# Substitutions in a nanobody against phosphoheptose isomerase

Target, phosphoheptose isomerase: MKYVVDIDGTICFPGEGDAVYTHARPREDRIRRINQLYIEGNEVIYLTSRGMGRYNNDRQKAHDEFYEFTKKQLCEWGCMFDALYLGKPSGDIYIDDKGVSDHEFFN

Starting nanobody, numbered sequentially along the chain: QLQLVESGGGLVQAGGSLRLSCTASGSVDSGGWFRQGPGKEREFVASINVDLDITYYVDSVKGRFTISRDNAKNTLYLQMNSLKSEDTAVYYCAAREKLGGTYVYHWGKGTRVTVSS

A model of the two together, with the target as the first chain:
Amino acid sequence: MKYVVDIDGTICFPGEGDAVYTHARPREDRIRRINQLYIEGNEVIYLTSRGMGRYNNDRQKAHDEFYEFTKKQLCEWGCMFDALYLGKPSGDIYIDDKGVSDHEFFN
Amino acid sequence: QLQLVESGGGLVQAGGSLRLSCTASGSVDSGGWFRQGPGKEREFVASINVDLDITYYVDSVKGRFTISRDNAKNTLYLQMNSLKSEDTAVYYCAAREKLGGTYVYHWGKGTRVTVSS
Repeated sequence: MKYVVDIDGTICFPGEGDAVYTHARPREDRIRRINQLYIEGNEVIYLTSRGMGRYNNDRQKAHDEFYEFTKKQLCEWGCMFDALYLGKPSGDIYIDDKGVSDHEFFN
Repeated sequence: QLQLVESGGGLVQAGGSLRLSCTASGSVDSGGWFRQGPGKEREFVASINVDLDITYYVDSVKGRFTISRDNAKNTLYLQMNSLKSEDTAVYYCAAREKLGGTYVYHWGKGTRVTVSS
């Protein structure tokens, strides 16, 4: 099965203000559960809106600014994954027929 | 069919080192090592994704074991240092291959590692 997983608020607690990404704190229990999906042979993709609000949804600028940092951070947290994509449109609510809230998935 | 052959197991004293090898009959997207100790279920040890340059280790082996790959030889390695009796197990190479849009997990036959105290 293929899982597309959000980062901020989902597998980490975001930092405050200008440190929203640099001081994010990993949710180790959730990371272990996603890693178990990977170990069981599922495809794991992280998709994030990091940088999209700052650059008015300019996907290339968000990628150029945050991809390497985010990849390094996921590696430091021990996340196992097949791909990382930036460029998720920044929004308040996502409506999707395949969507599951983090609360429903992890609890 | 993708075939995986492990080698490098053996008897070693605690504190010693071993290097396991796993040769694949073709290219794989990601690979790893699992182990099964006496009376235990098979457990994850380490994995590598070569394209992303990402490695992951179970906590009990962090800092002691290193997974690596020689892409030219289709060979996956597990360097095991500072071995403990708790590391005694049959070690299995595993690989994920994408066939027809799905992942298929392939397993080697295993190589035995015994760590004497």

All structures and binding effects described here were predicted by computation rather than measured.

## 1. Ile54→Met

Ile54→Met was predicted to be neutral, so the starting design remained the template, the best variant so far. The binder's Ile54 lay against target Cys75 and Phe81, and methionine kept both contacts. This hydrophobic patch apparently accepted either a branched or a flexible nonpolar side chain.

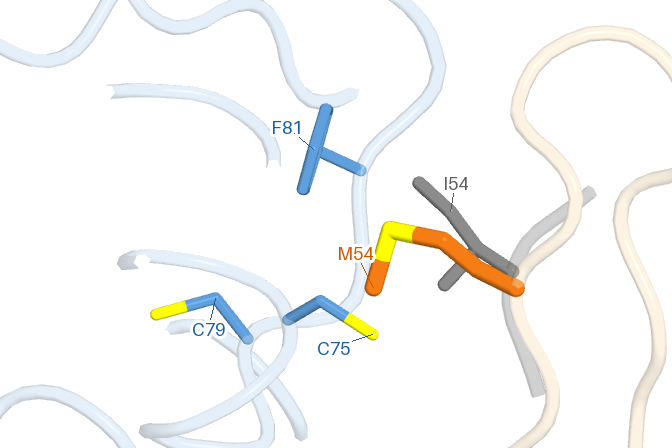
Ile54→Met, with the old side chain in gray, the new one in orange and target Cys75, Cys79 and Phe81 in blue. Throughout, dashed lines are the polar contacts of just the one model drawn; the text counts only contacts that most of the models share.

## 2. Ile54→Asp

With Ile54→Asp, predicted affinity was far lower. The variant could not be placed reliably on the target. Aspartate is short and charged, and stripping away its water beside target Cys75 and Phe81 probably cost energy that nothing there repaid.

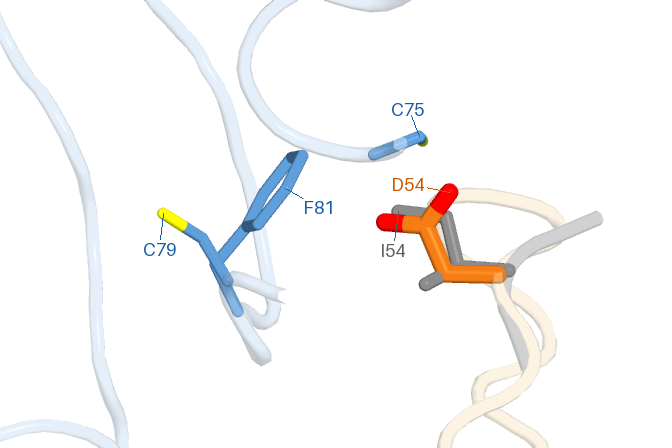
Ile54→Asp laid onto the template's pose, beside target Cys75, Cys79 and Phe81.

## 3. Asn49→Leu

Asn49→Leu was predicted to weaken binding greatly. The binder's Asn49 only grazed target Tyr38, Phe81 and Asp82, yet the leucine variant had no dependable binding mode. Such light contacts did not explain the loss, although asparagine may have helped shape the loop that followed it.

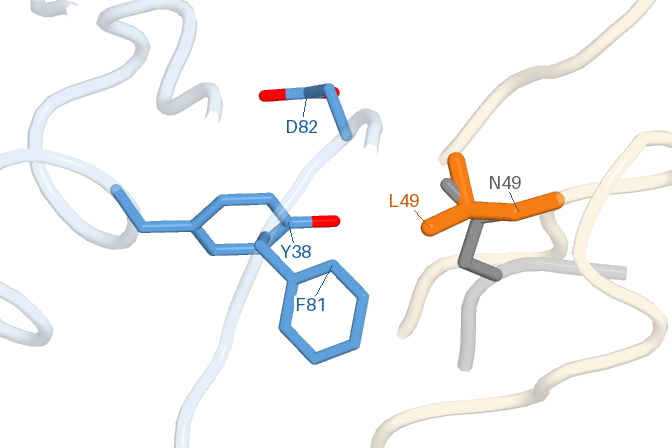
Asn49→Leu near target Tyr38, Phe81 and Asp82.

## 4. Asn49→Phe and Tyr103→Phe

The pair Asn49→Phe and Tyr103→Phe ranked far lower. Binder Tyr103 had rested against target Glu43, but the new complex was too uncertain for its contacts to be read. The previous trial cast suspicion on a larger nonpolar residue at 49, though neither substitution was tested alone.

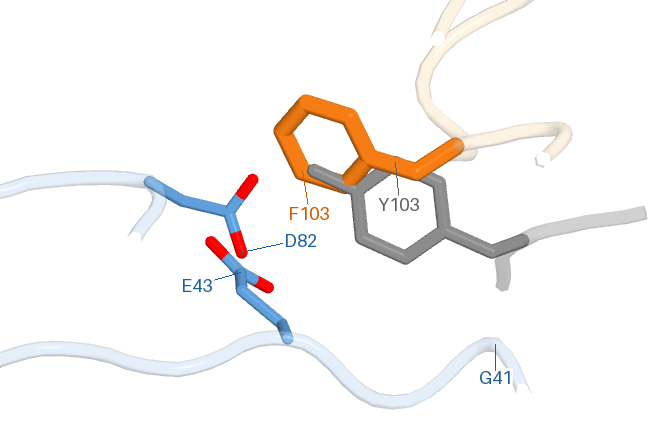
Tyr103→Phe near target Gly41, Glu43 and Asp82.

## 5. Tyr103→Ile

Tyr103→Ile was predicted to strengthen binding greatly, and this variant became the template. Isoleucine kept the contact with target Glu43 and added Gly41. Elsewhere, binder Arg96 and Tyr105 each gained a hydrogen bond to the backbone of target Tyr38, and binder Lys98 settled against Glu43. Replacing the long aromatic side chain with a compact one plausibly let the whole loop sit closer.

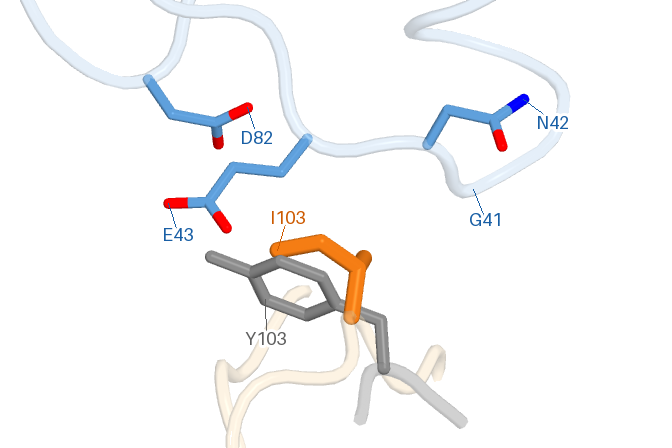
Tyr103→Ile beside target Gly41, Asn42, Glu43 and Asp82.

## 6. Leu52→Tyr and Tyr56→Met

Together, Leu52→Tyr and Tyr56→Met were predicted to be strongly deleterious. Binder Leu52 had nestled against target Phe81 and Asp82, with its backbone hydrogen bonded to Lys71. Tyrosine traded all of this for a contact with target Ala83. At binder position 56, methionine still reached target Met80 but lost Gly78. Both sites gave something up, so the blame could not be divided.

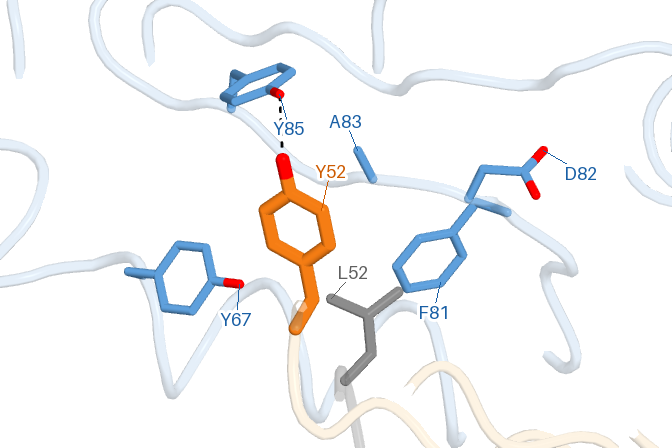
Leu52→Tyr among target Tyr67, Phe81, Asp82, Ala83 and Tyr85.

## 7. Ser47→Trp

Ser47→Trp lowered predicted affinity. The binder's serine had only brushed target Met80, whereas tryptophan pressed against Met80 and Tyr38 and hydrogen bonded to the latter. These added contacts did not explain the result. The large ring may have been awkward to accommodate, at a cost that outweighed them.

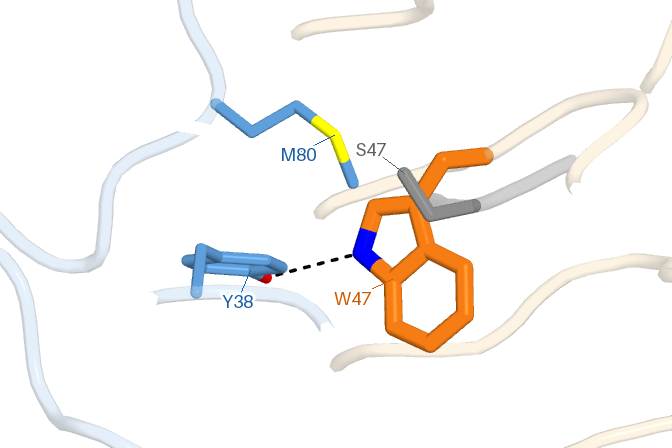
Ser47→Trp next to target Tyr38 and Met80.

## 8. Leu52→Lys

Leu52→Lys ranked far below the template. Lysine made no lasting contact with the target, giving up Phe81, Asp82 and the hydrogen bond to Lys71. Binder Asn49 gained a hydrogen bond to the Phe81 backbone and binder Asp51 a salt bridge to Lys71, but these did not compensate. Despite the nearby acidic Asp82, the site seemed to prefer leucine's nonpolar surface to a positive charge.

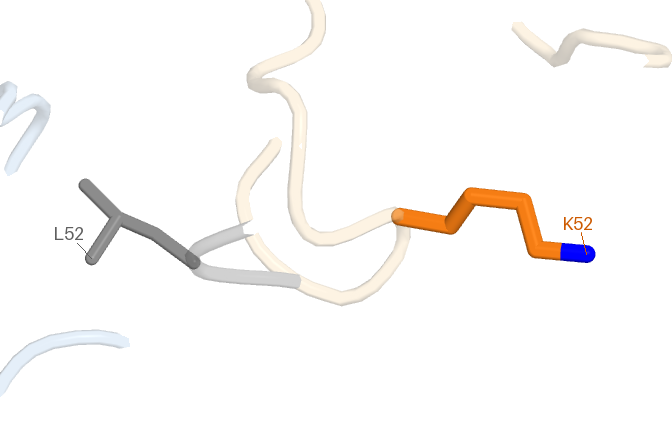
Leu52→Lys, with the old binder laid onto the new pose and no target residue near enough to draw.

## 9. Leu52→Ser

Predicted affinity was also far lower with Leu52→Ser. No trustworthy arrangement of the complex emerged. Small, polar serine probably could not cover target Phe81 and Asp82 as leucine had. Taken with the lysine result, this suggested that leucine's hydrophobic fit mattered.

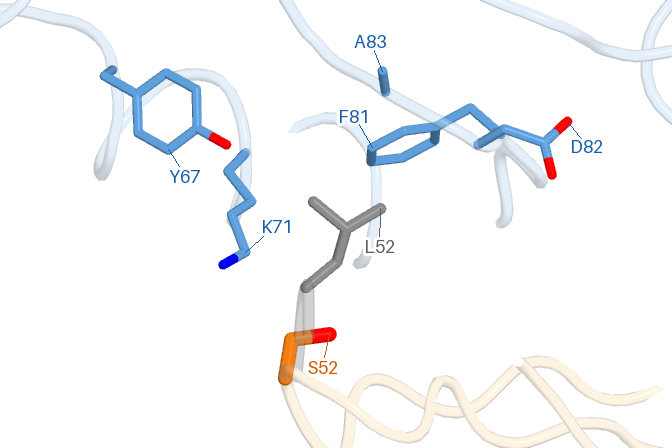
Leu52→Ser with target Tyr67, Lys71, Phe81, Asp82 and Ala83.

## 10. Arg96→Phe and Ile103→Leu

Combining Arg96→Phe with Ile103→Leu was predicted to weaken binding severely. Binder Arg96 had lain against target Tyr38, hydrogen bonded to its side chain and to the backbones of Tyr38 and Asn42, and formed a salt bridge with Asp82. The variant could not be positioned with confidence. Phenylalanine's side chain can supply none of those polar bonds, making it the likelier cause, but leucine at 103 may also have fitted target Gly41 and Glu43 poorly.

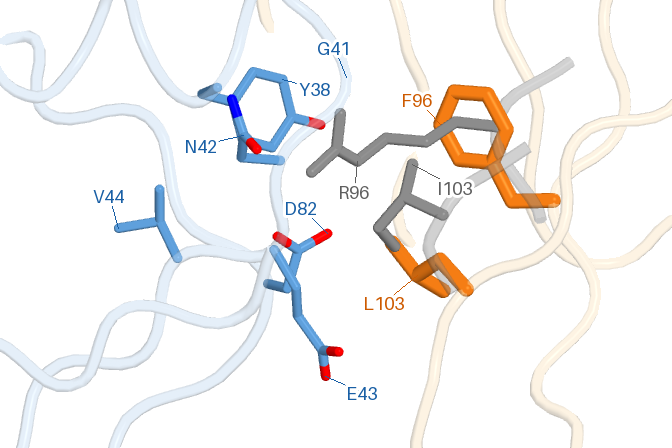
Arg96→Phe and Ile103→Leu near target Tyr38, Gly41, Asn42, Glu43 and Asp82.

## 11. Tyr105→Leu

Tyr105→Leu was predicted to be deleterious. Leucine preserved the contact with target Gly41 but lost the hydrogen bonds to the backbones of Tyr38 and Ile39. Binder Lys98 also came away from target Glu43 and from the like-charged target Lys2. Nonpolar contact alone seemed insufficient at 105, where tyrosine's hydroxyl had offered a partner for exposed backbone groups.

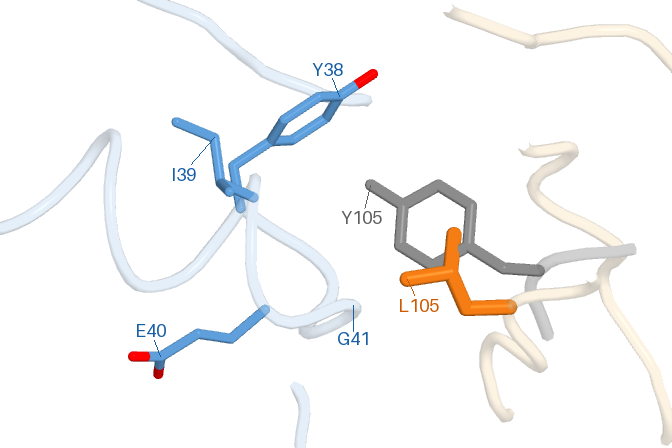
Tyr105→Leu beside target Tyr38, Ile39, Glu40 and Gly41.

## 12. Ile103→Ala

The Ile103→Ala variant ranked lower. Alanine scarcely reached target Gly41 and Glu43, and binder Tyr105 lost its hydrogen bond to the backbone of target Ile39. Binder Lys98 no longer sat near target Lys2, but any relief from repulsion was not enough. If tyrosine had been too bulky at 103, alanine appeared too small.

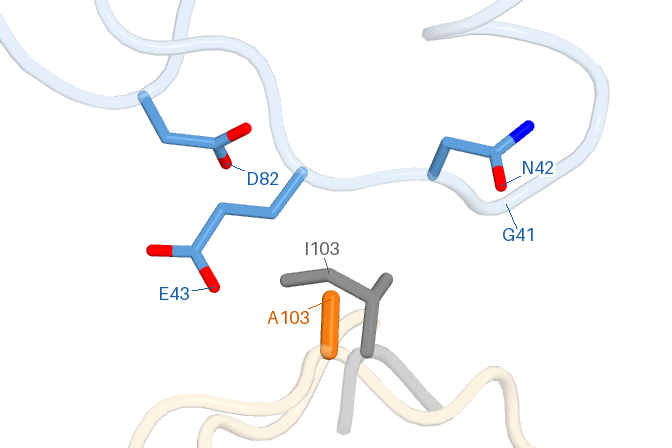
Ile103→Ala near target Gly41, Asn42, Glu43 and Asp82.

## 13. Ile54→Trp

Predicted affinity was higher with Ile54→Trp, which joined Ile103 in the template. Tryptophan retained target Cys75 and Phe81, extended to Tyr38 and Met80, and hydrogen bonded to the Phe81 backbone. Binder Leu52 lost its backbone bond to target Lys71. The indole probably more than repaid that loss by combining a broad nonpolar face with a hydrogen bond donor, which neither isoleucine nor methionine could do.

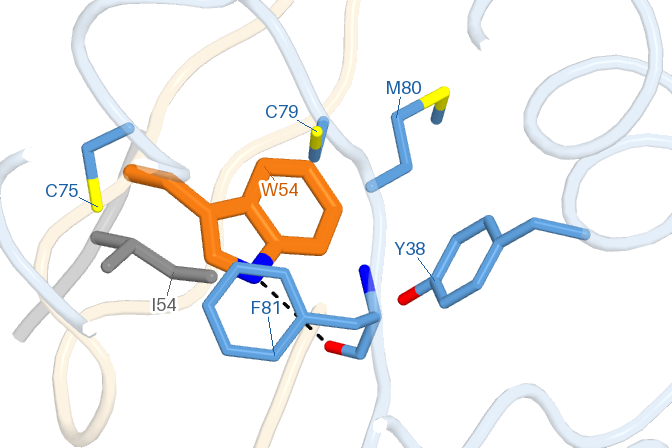
Ile54→Trp among target Tyr38, Cys75, Cys79, Met80 and Phe81.

## 14. Ile103→Val

Ile103→Val left predicted affinity about the same, and the template kept isoleucine. Valine touched target Gly41 and Glu43 as before, while binder Lys98 was no longer close to target Lys2. Being similarly branched and only one carbon smaller, valine apparently filled the space adequately.

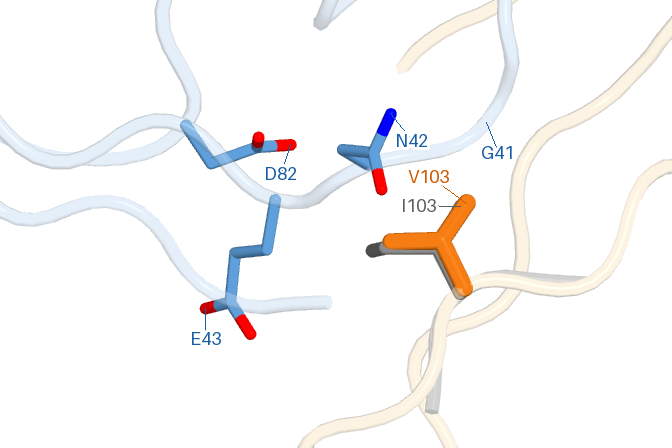
Ile103→Val beside target Gly41, Asn42, Glu43 and Asp82.

## 15. Asp29→Asn and Asp53→Gly

Asp29→Asn and Asp53→Gly were jointly predicted to be beneficial, and both entered the template. Binder residue 29 had no stable target contact before or after, and residue 53 only skimmed target Cys75 in either form, so the contacts offered no explanation. Removing two negative charges may have eased repulsion from acidic target residues, or glycine may have relaxed the turn between binder Leu52 and Trp54. Neither substitution could be credited alone.

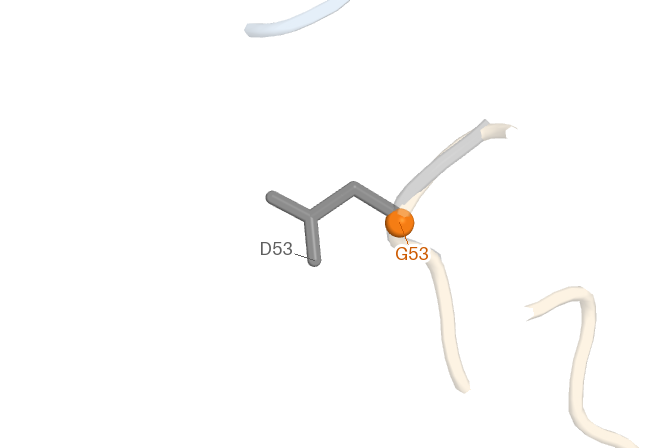
Asp53→Gly, with no target residue close enough to draw.

## 16. Arg96→Asn

Arg96→Asn was predicted to weaken binding sharply. Asparagine made no persistent target contact, so arginine's network with target Tyr38, Asn42 and Asp82 disappeared. Binder Tyr56 also lost target Gly78, and binder Lys98 moved away from target Lys2. Polarity alone was apparently no replacement for arginine's reach, charge and multiple hydrogen bond donors.

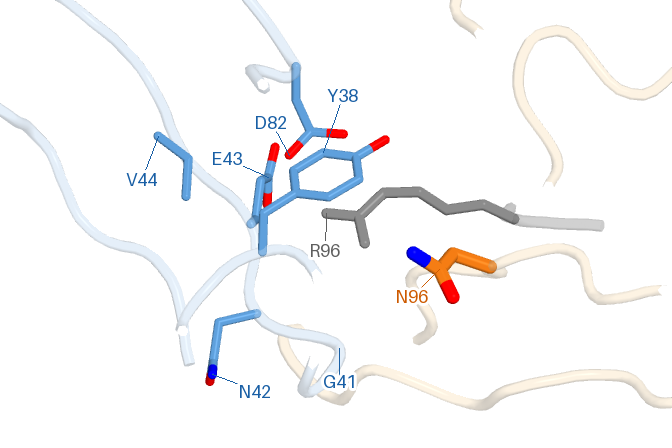
Arg96→Asn near target Tyr38, Gly41, Asn42, Glu43 and Asp82.

## The final design and what the target favored

The best design came from trial 15 and ranked far higher than the start. It carried Asp29→Asn, Asp53→Gly, Ile54→Trp and Tyr103→Ile, and its interface was predicted with confidence.

Final sequence: QLQLVESGGGLVQAGGSLRLSCTASGSVNSGGWFRQGPGKEREFVASINVDLGWTYYVDSVKGRFTISRDNAKNTLYLQMNSLKSEDTAVYYCAAREKLGGTIVYHWGKGTRVTVSS

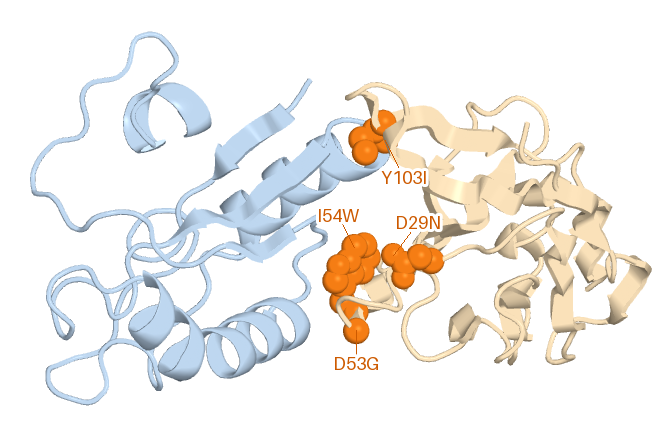
The final complex, with the target in pale blue, the binder in pale orange and side chains that differ from the start as orange spheres.

The predictions favored hydrophobic cover for the target surface around Cys75, Met80 and Phe81. On the binder, that meant leucine at 52 and a nonpolar residue at 54, preferably tryptophan with its added hydrogen bond. Binder Tyr56 covered target Gly78 and Met80, while the untested binder Phe34 and Phe44 both met target Ile39.

Along target Tyr38 to Glu43, they favored hydrogen bonds to the backbone and a close fit. Binder Arg96 supplied such bonds plus a salt bridge to target Asp82, and binder Tyr105 supplied more. Position 103 did best with a medium, branched side chain, either isoleucine or valine. In the final model, binder Ser30 also hydrogen bonded to target Tyr38 and binder Lys98 formed a salt bridge with target Glu43, though neither was varied. Binder Asn29 and Gly53 were favored as a pair, for uncertain reasons.

The predictions argued against aspartate at 54, lysine or serine at 52, tyrosine or alanine at 103, and giving up the polar bonds of Arg96 or Tyr105. They also disfavored tryptophan at 47 and leucine at 49, so a lightly engaged position was not necessarily a good place for a larger hydrophobic side chain.